# Mutating a minibinder against acylphosphatase

A tryptophan sits on a helix of the acylphosphatase from Gemmatimonadota, offering a broad aromatic ring at a site that also includes arginines and a glycine-rich loop. This protein is the target of a 93-residue helical minibinder.

Target sequence: MESIHIEIRGRVQGVGFRWFVVEKAEELSLAGWVRNTSHGSVEIAAAGQRDALERFEAAMKPGPRGARVEEVRRLAAITPDSLPARFEIVR

Starting binder sequence: MSEEEEERRWEYKKEFIRKYGLNPEYIESLKKKYMPGLTDLEADIVFDAVIEKYAENPGMSEEEVDEAVEEEGRIQQREKEREERRRRRRRHR

This is the structural model for those sequences.
């Protein structure tokens, strides 16, 4: 079980981005969460199989229709076991 | 709430997302119609409230979803205005 912790910058709030993330995470059987930040970005922590995480991260770069992803940044590591088993949107 | 109820609500939230949430033209139309002057962050607060309503009553029609967005948009606008007034009072002290 591996994890990723990333911040997604661009036009990513108010466009259904967090919902897109939930759909992808469910499809790939990932644990974790997604949230909007106060600075206009989306923050994601996810855990699962390495190949699932690779596919998940690759899907974030184009994002959903309506979004414009300008940058994906790596953040501090998170322990996989600390993440919610059902992927959820948090505050 | 039981695990069974949480799972049922989760399935309804996914249904909402598939029907409405991943259609950018629909989302933008709701923002323009019911949320003029809200930021994208504030619009997501409105949409989060609407998805919770849908999870409680998943038989909502598209018209009822529209009405829920209008109602929650008004609530968020009033909350934004209250926060602005509180900030002004604090700055005057």
């Amino acid at each position: 079980m591996e994890s990723i912790h990333i911040e997604i910058r661009g036009r990513v709030q108010g466009v259904g981005f967090r919902w897109f993330v939930v759909e992808k995470a469910e499809e790939l059987s990932l644990a974790g969460w997604v949230r909007n930040t106060s600075h206009g970005s989306v923050e994601i922590a996810a855990a699962g199989q390495r190949d699932a995480l690779e596919r998940f991260e690759a899907a974030m770069k184009p994002g959903p229709r309506g979004a414009r992803v300008e940058e994906v940044r790596r953040l501090a590591a998170i322990t996989p076991d600390s993440l919610p088993a059902r992927f959820e949107i948090v505050r | 709430m039981s695990e069974e109820e949480e799972e049922r609500r989760w399935e309804y939230k996914k249904e909402f997302i598939r029907k409405y949430g991943l259609n950018p033209e629909y989302i933008e139309s709701l923002k323009k119609k019911y949320m003029p002057g809200l930021t994208d962050l504030e619009a997501d607060i409105v949409f989060d409230a609407v998805i919770e309503k849908y999870a409680e009553n998943p038989g909502m029609s598209e018209e009822e979803v529209d009405e829920a967005v209008e109602e929650e948009g008004r609530i968020q606008q009033r909350e934004k205005e209250r926060e602005e007034r509180r900030r002004r009072r604090r700055r005057h002290r």

All structures and binding effects here are computed, not measured. Each variant is made from the baseline, the best design up to that point, and mutations always refer to the binder.

## 1. I17L, R18L and D44E

The predicted binding call for I17L, R18L and D44E is a large loss. In the baseline, binder Ile17 rests against target Trp19 and Glu23, and binder Arg18 pairs with that glutamate. Binder Asp44 forms a salt bridge with target Arg18 and hydrogen-bonds to target Asn36 and the Gly14 backbone. The variant cannot be placed reliably, and no single mutation can be blamed.

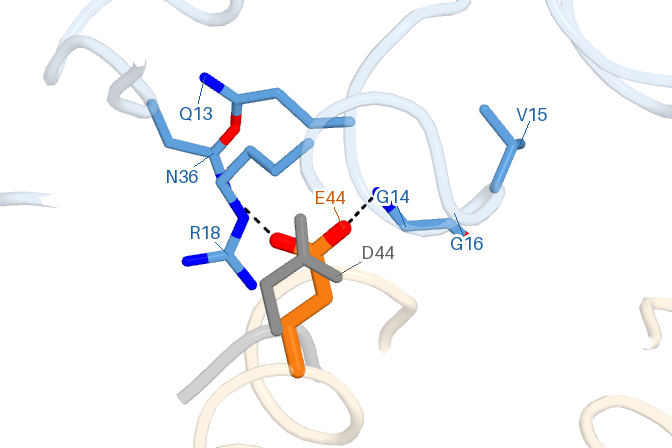
D44E near target Gly14, Arg18 and Asn36, with the old side chain gray, the new one orange and target residues blue. These views use one predicted model apiece and draw its polar contacts as dashes; the description keeps to bonds found in a majority of the models.

## 2. E25P

With E25P, predicted affinity is compromised. Binder Glu25, on helix 2, forms a salt bridge with target Arg65, whereas proline makes no lasting contact. The cost may come from the missing charge or from proline's constraint on the backbone.

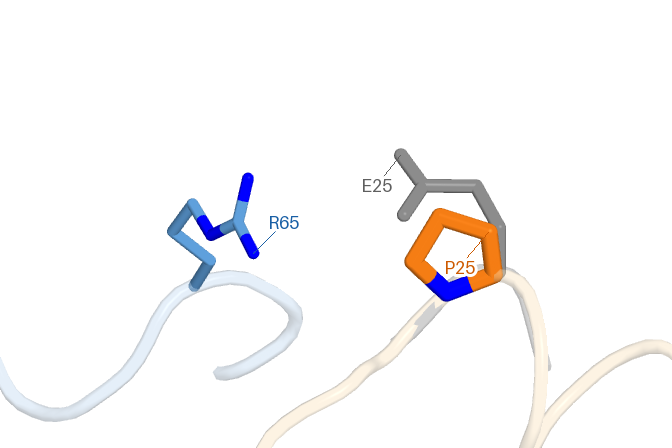
E25P beside target Arg65.

## 3. E25Q, D48M and I51R

Versus the baseline, the E25Q, D48M and I51R variant is predicted to bind far worse. Its docking is uncertain, but it removes the charges that pair with target Arg65 and Arg18. It also puts a positive charge where binder Ile51 grazes target Trp19, plausibly a poor match for an arginine-rich site.

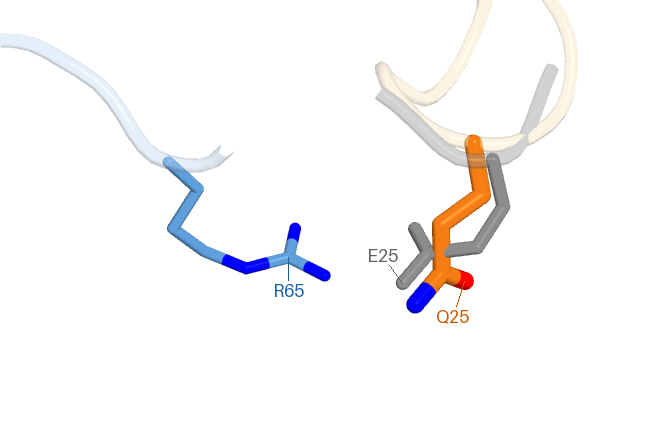
E25Q and target Arg65, with the variant laid onto the baseline pose.

## 4. I17M, D40T and L41S

For I17M, D40T and L41S, the computed call is a large loss. Binder Met17 keeps target Trp19 but loses Glu23. On helix 3, Thr40 only brushes target Gln13 and Gly14, while Ser41 trades leucine's packing for a hydrogen bond to Gln13. The binder shifts, bringing its Lys13 onto Trp19 but breaking salt bridges to target Glu23 and Arg65. The new contacts apparently cannot repay these losses.

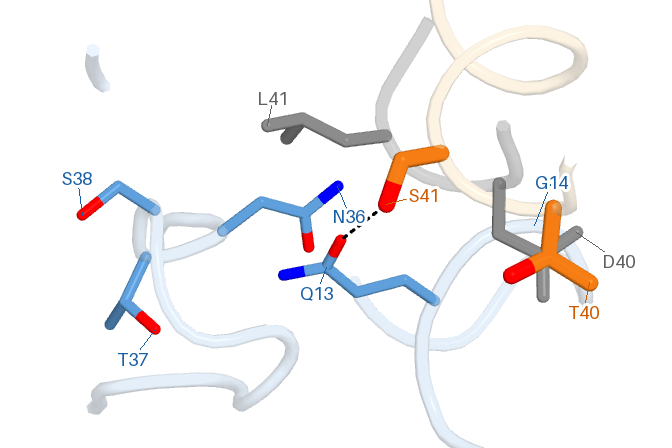
L41S and D40T near target Gln13, Gly14 and Asn36.

## 5. I17Y

I17Y leaves modelled affinity severely compromised. The binder's isoleucine, on helix 1, fits against target Trp19 and Glu23, but no dependable complex emerges with tyrosine. Its ring may be too bulky for this space.

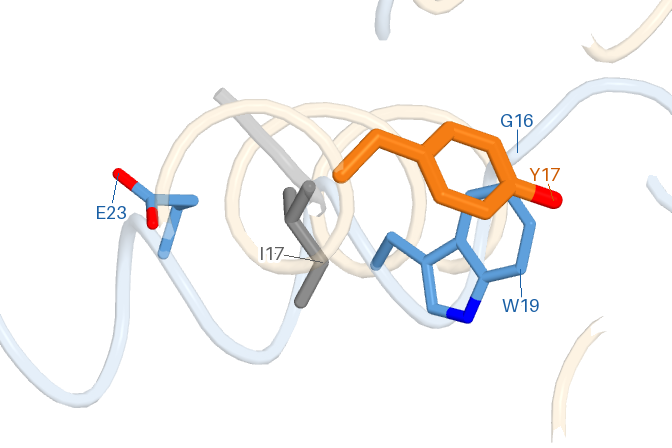
I17Y superimposed on the baseline pose, near target Gly16, Trp19 and Glu23.

## 6. E7R, L22S and E28D

With E7R, L22S and E28D, the design is expected to bind about as well as the baseline, which stays. Binder position 7 loses a faint touch on target Arg86, position 22 its packing against target Trp19 and Phe20, and position 28 its salt bridge to target Arg11. Binder Arg18 also parts from target Glu23. These losses do not explain the neutral result.

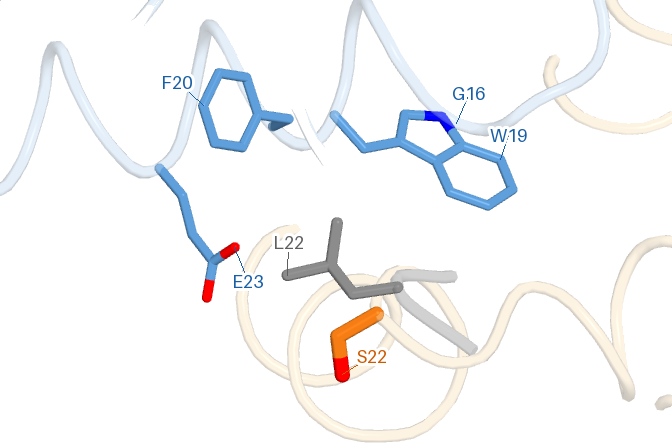
L22S near target Trp19 and Phe20.

## 7. D40H

The predicted call for D40H is a large loss. Binder Asp40 lies against target Gln13 and Gly14, while histidine keeps only Gln13. That modest change hardly explains the size of the effect, though a small acid may suit the neighbourhood of target Arg11 better than a ring.

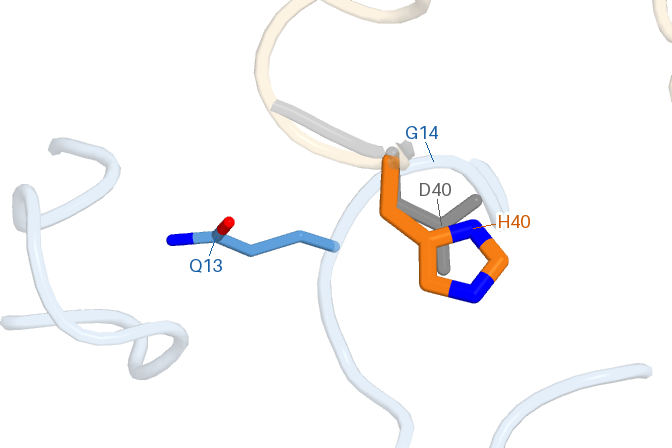
D40H beside target Gln13 and Gly14.

## 8. W10Q, L41H and D48Q

Computed affinity for W10Q, L41H and D48Q is heavily compromised. In the baseline, binder Trp10 lies against target Val22 and Arg86 and hydrogen-bonds to Glu26. Binder Leu41 contacts target Gln13 and Asn36, and binder Asp48 pairs with target Arg18. The variant has no trustworthy placement, perhaps because aromatic surface and a charge pair disappear together.

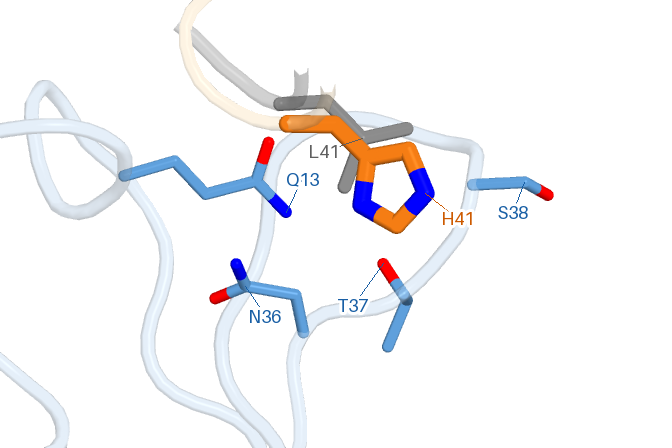
L41H overlaid on the baseline pose, near target Gln13 and Asn36.

## 9. G21F

Versus the baseline, G21F is predicted to bind better. Binder Gly21, on helix 1, only skims target Gly16 and Trp19, whereas phenylalanine packs against the tryptophan. Binder Lys13 also settles onto Trp19, although binder Leu22 leaves target Phe20. Covering more of the indole ring probably helps, and replacing a flexible glycine may steady the helix. G21F joins the baseline.

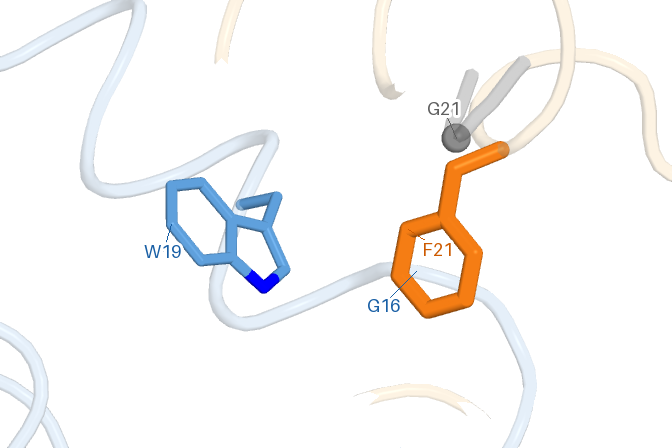
G21F beside target Gly16 and Trp19.

## 10. I27M

The modelled call for I27M is essentially no change. On helix 2, methionine packs against target Val15 and Gly16, which isoleucine only grazes. Ordering a more flexible side chain may offset the closer fit, and the mutation is not kept.

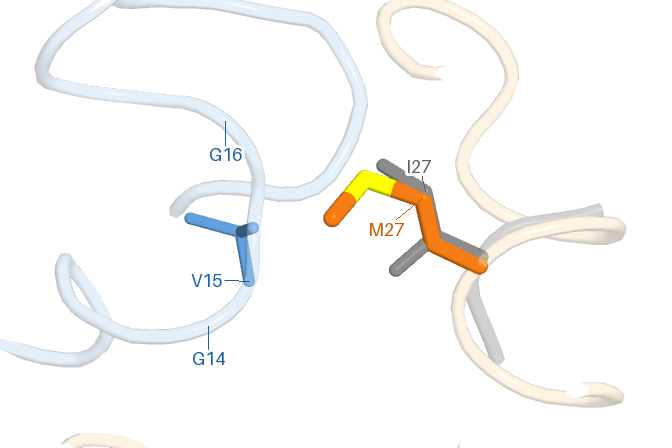
I27M along target Gly14, Val15 and Gly16.

## 11. F21W, E25Q and D48W

F21W, E25Q and D48W leave predicted affinity severely compromised. They enlarge the ring facing target Trp19 and remove the acids paired with target Arg65 and Arg18. Crowding and lost charge are both plausible causes, but no reliable pose is available to distinguish them.

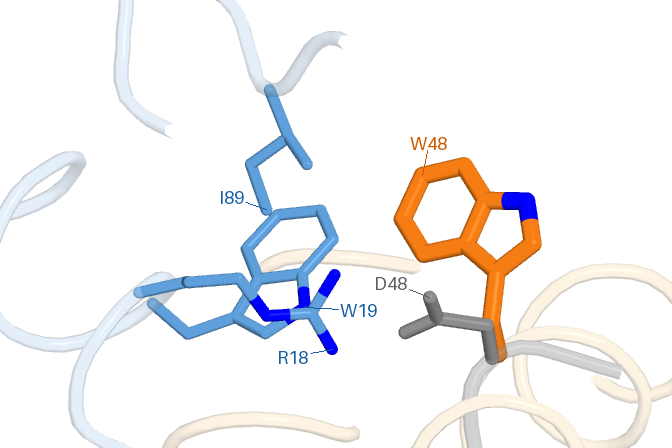
D48W laid onto the baseline pose, near target Arg18, Trp19 and Ile89.

## 12. E28D, K31L and D40E

The E28D, K31L and D40E variant is expected to bind far worse than the baseline. Binder Asp28 retains the salt bridge to target Arg11, and binder Glu40 adds another while leaving target Gly14. Leu31 removes a positive charge near Arg11, but also the lysine's hydrogen bond to the Gly14 backbone. Fit against this loop may matter more than attractive charge pairing.

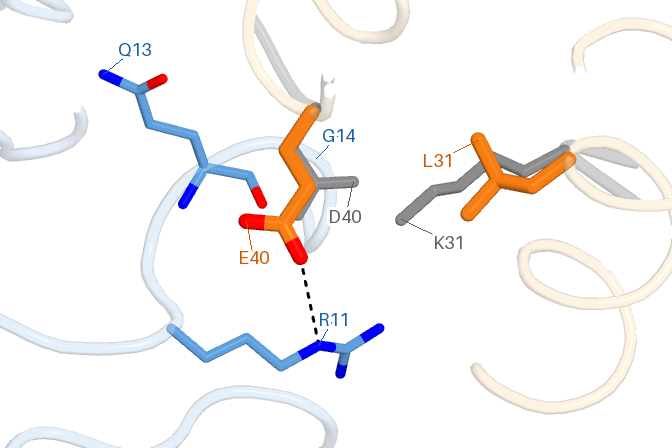
D40E and K31L near target Arg11, Gln13 and Gly14.

## 13. D40W, L41R and D44E

The computed call for D40W, L41R and D44E is a large loss. The original helix 3 residues nestle against target Gln13, Gly14, Arg18 and Asn36. Every replacement is larger, which could push the helix away, although the variant's placement is too uncertain to show this.

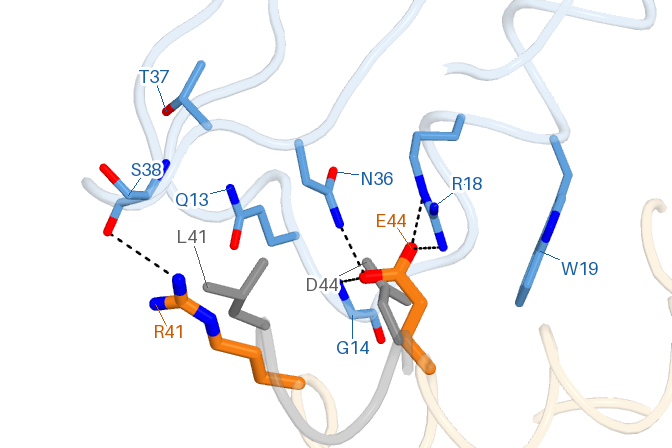
D44E and L41R near target Gln13, Gly14, Arg18 and Asn36.

## 14. E7Q, E25S and D44Q

Predicted affinity for E7Q, E25S and D44Q is heavily compromised. The mutations neutralize acids near target Arg86, Arg65 and Arg18, respectively, and no convincing complex results. Binder Asp44 is a natural suspect because it combines hydrogen bonds with a salt bridge, but its effect is not isolated.

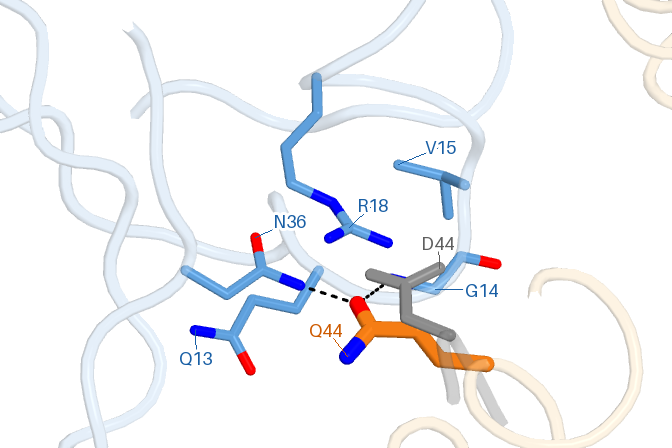
D44Q near target Gly14, Arg18 and Asn36.

## 15. I17A, L41A and A43I

Versus the baseline, the I17A, L41A and A43I variant is predicted to bind better. Binder Ala17 still meets target Trp19, while Ala41 gives up target Asn36 and only brushes Gln13. Binder Ile43 reaches target Gly14, where alanine had no stable contact.

Elsewhere, binder Lys14 gains packing on target Val22, while binder Trp10 and Asp40 lose packing on target Glu26 and Gly14, respectively. Redistributing bulk may seat the helices more comfortably, though no mutation can take sole credit. All three enter the baseline.

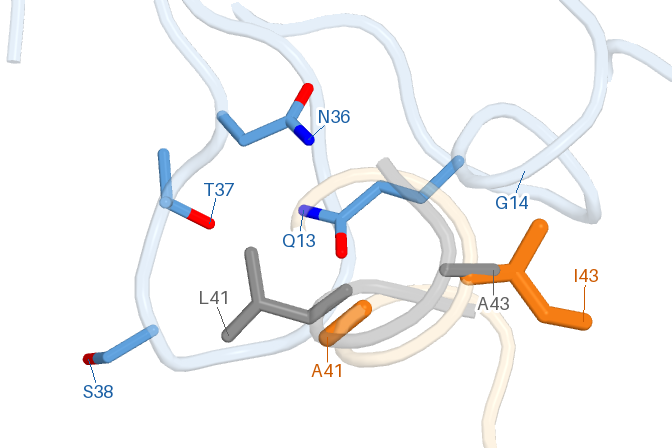
L41A and A43I near target Gln13, Gly14 and Asn36.

## 16. I27M

On this baseline, the predicted call for I27M is little or no change. Either side chain now packs against target Val15, so methionine seems to add little. A salt bridge appears between binder Glu7 and target Arg86 without evident benefit, and Ile27 stays.

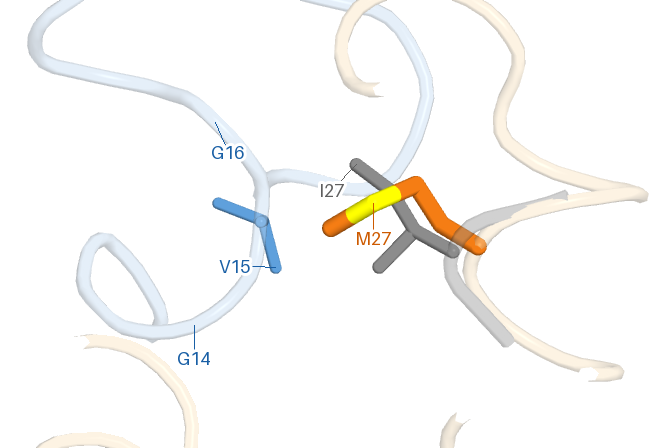
I27M beside target Gly14, Val15 and Gly16.

## 17. Q76E

With Q76E, modelled affinity is essentially unaltered. Neither side chain at this helix 4 position makes a lasting contact with the target, which likely explains the result. The mutation is not carried forward.

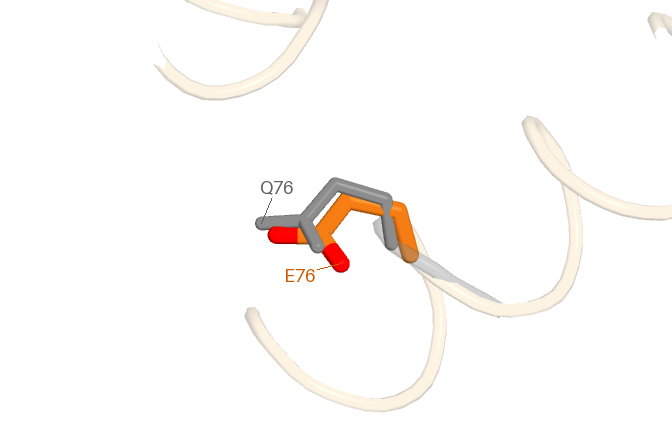
Q76E, with no target residue close enough to draw.

## What the target wants from a binder

The best design carries I17A, G21F, L41A and A43I. It has a confidently modelled interface and is predicted to bind far better than the start.

Final binder sequence: MSEEEEERRWEYKKEFARKYFLNPEYIESLKKKYMPGLTDAEIDIVFDAVIEKYAENPGMSEEEVDEAVEEEGRIQQREKEREERRRRRRRHR

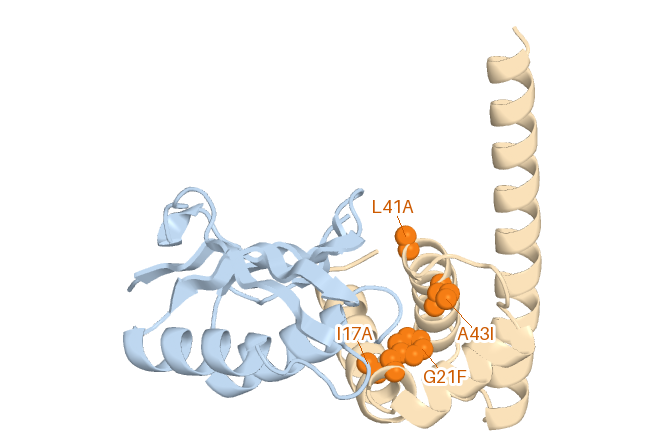
The final complex, with the target pale blue, the binder pale orange and the mutated side chains as orange spheres.

The predictions favor surrounding target Trp19 with nonpolar surface, supplied by binder Trp10, Ala17, Phe21, Ile51 and the long side chain of Lys13. Phenylalanine at 21 is the only individually demonstrated gain, while position 17 accepts a small residue and disfavors tyrosine. Nearby, binder Trp10 and Lys14 engage target Val22 and Glu26.

Along the target's glycine-rich loop, the favored binder has isoleucines at 27 and 43, alanine at 41, and Lys31 and Asp44 hydrogen-bonding to the Gly14 backbone. Acids meet the arginines: binder Asp44 and Asp48 pair with target Arg18, and binder Glu28 and Asp40 with target Arg11.

The predictions argue against proline at binder position 25 and histidine at 40. They also discourage enlarging or neutralizing Asp44 and Asp48, although that evidence comes only from combined mutations.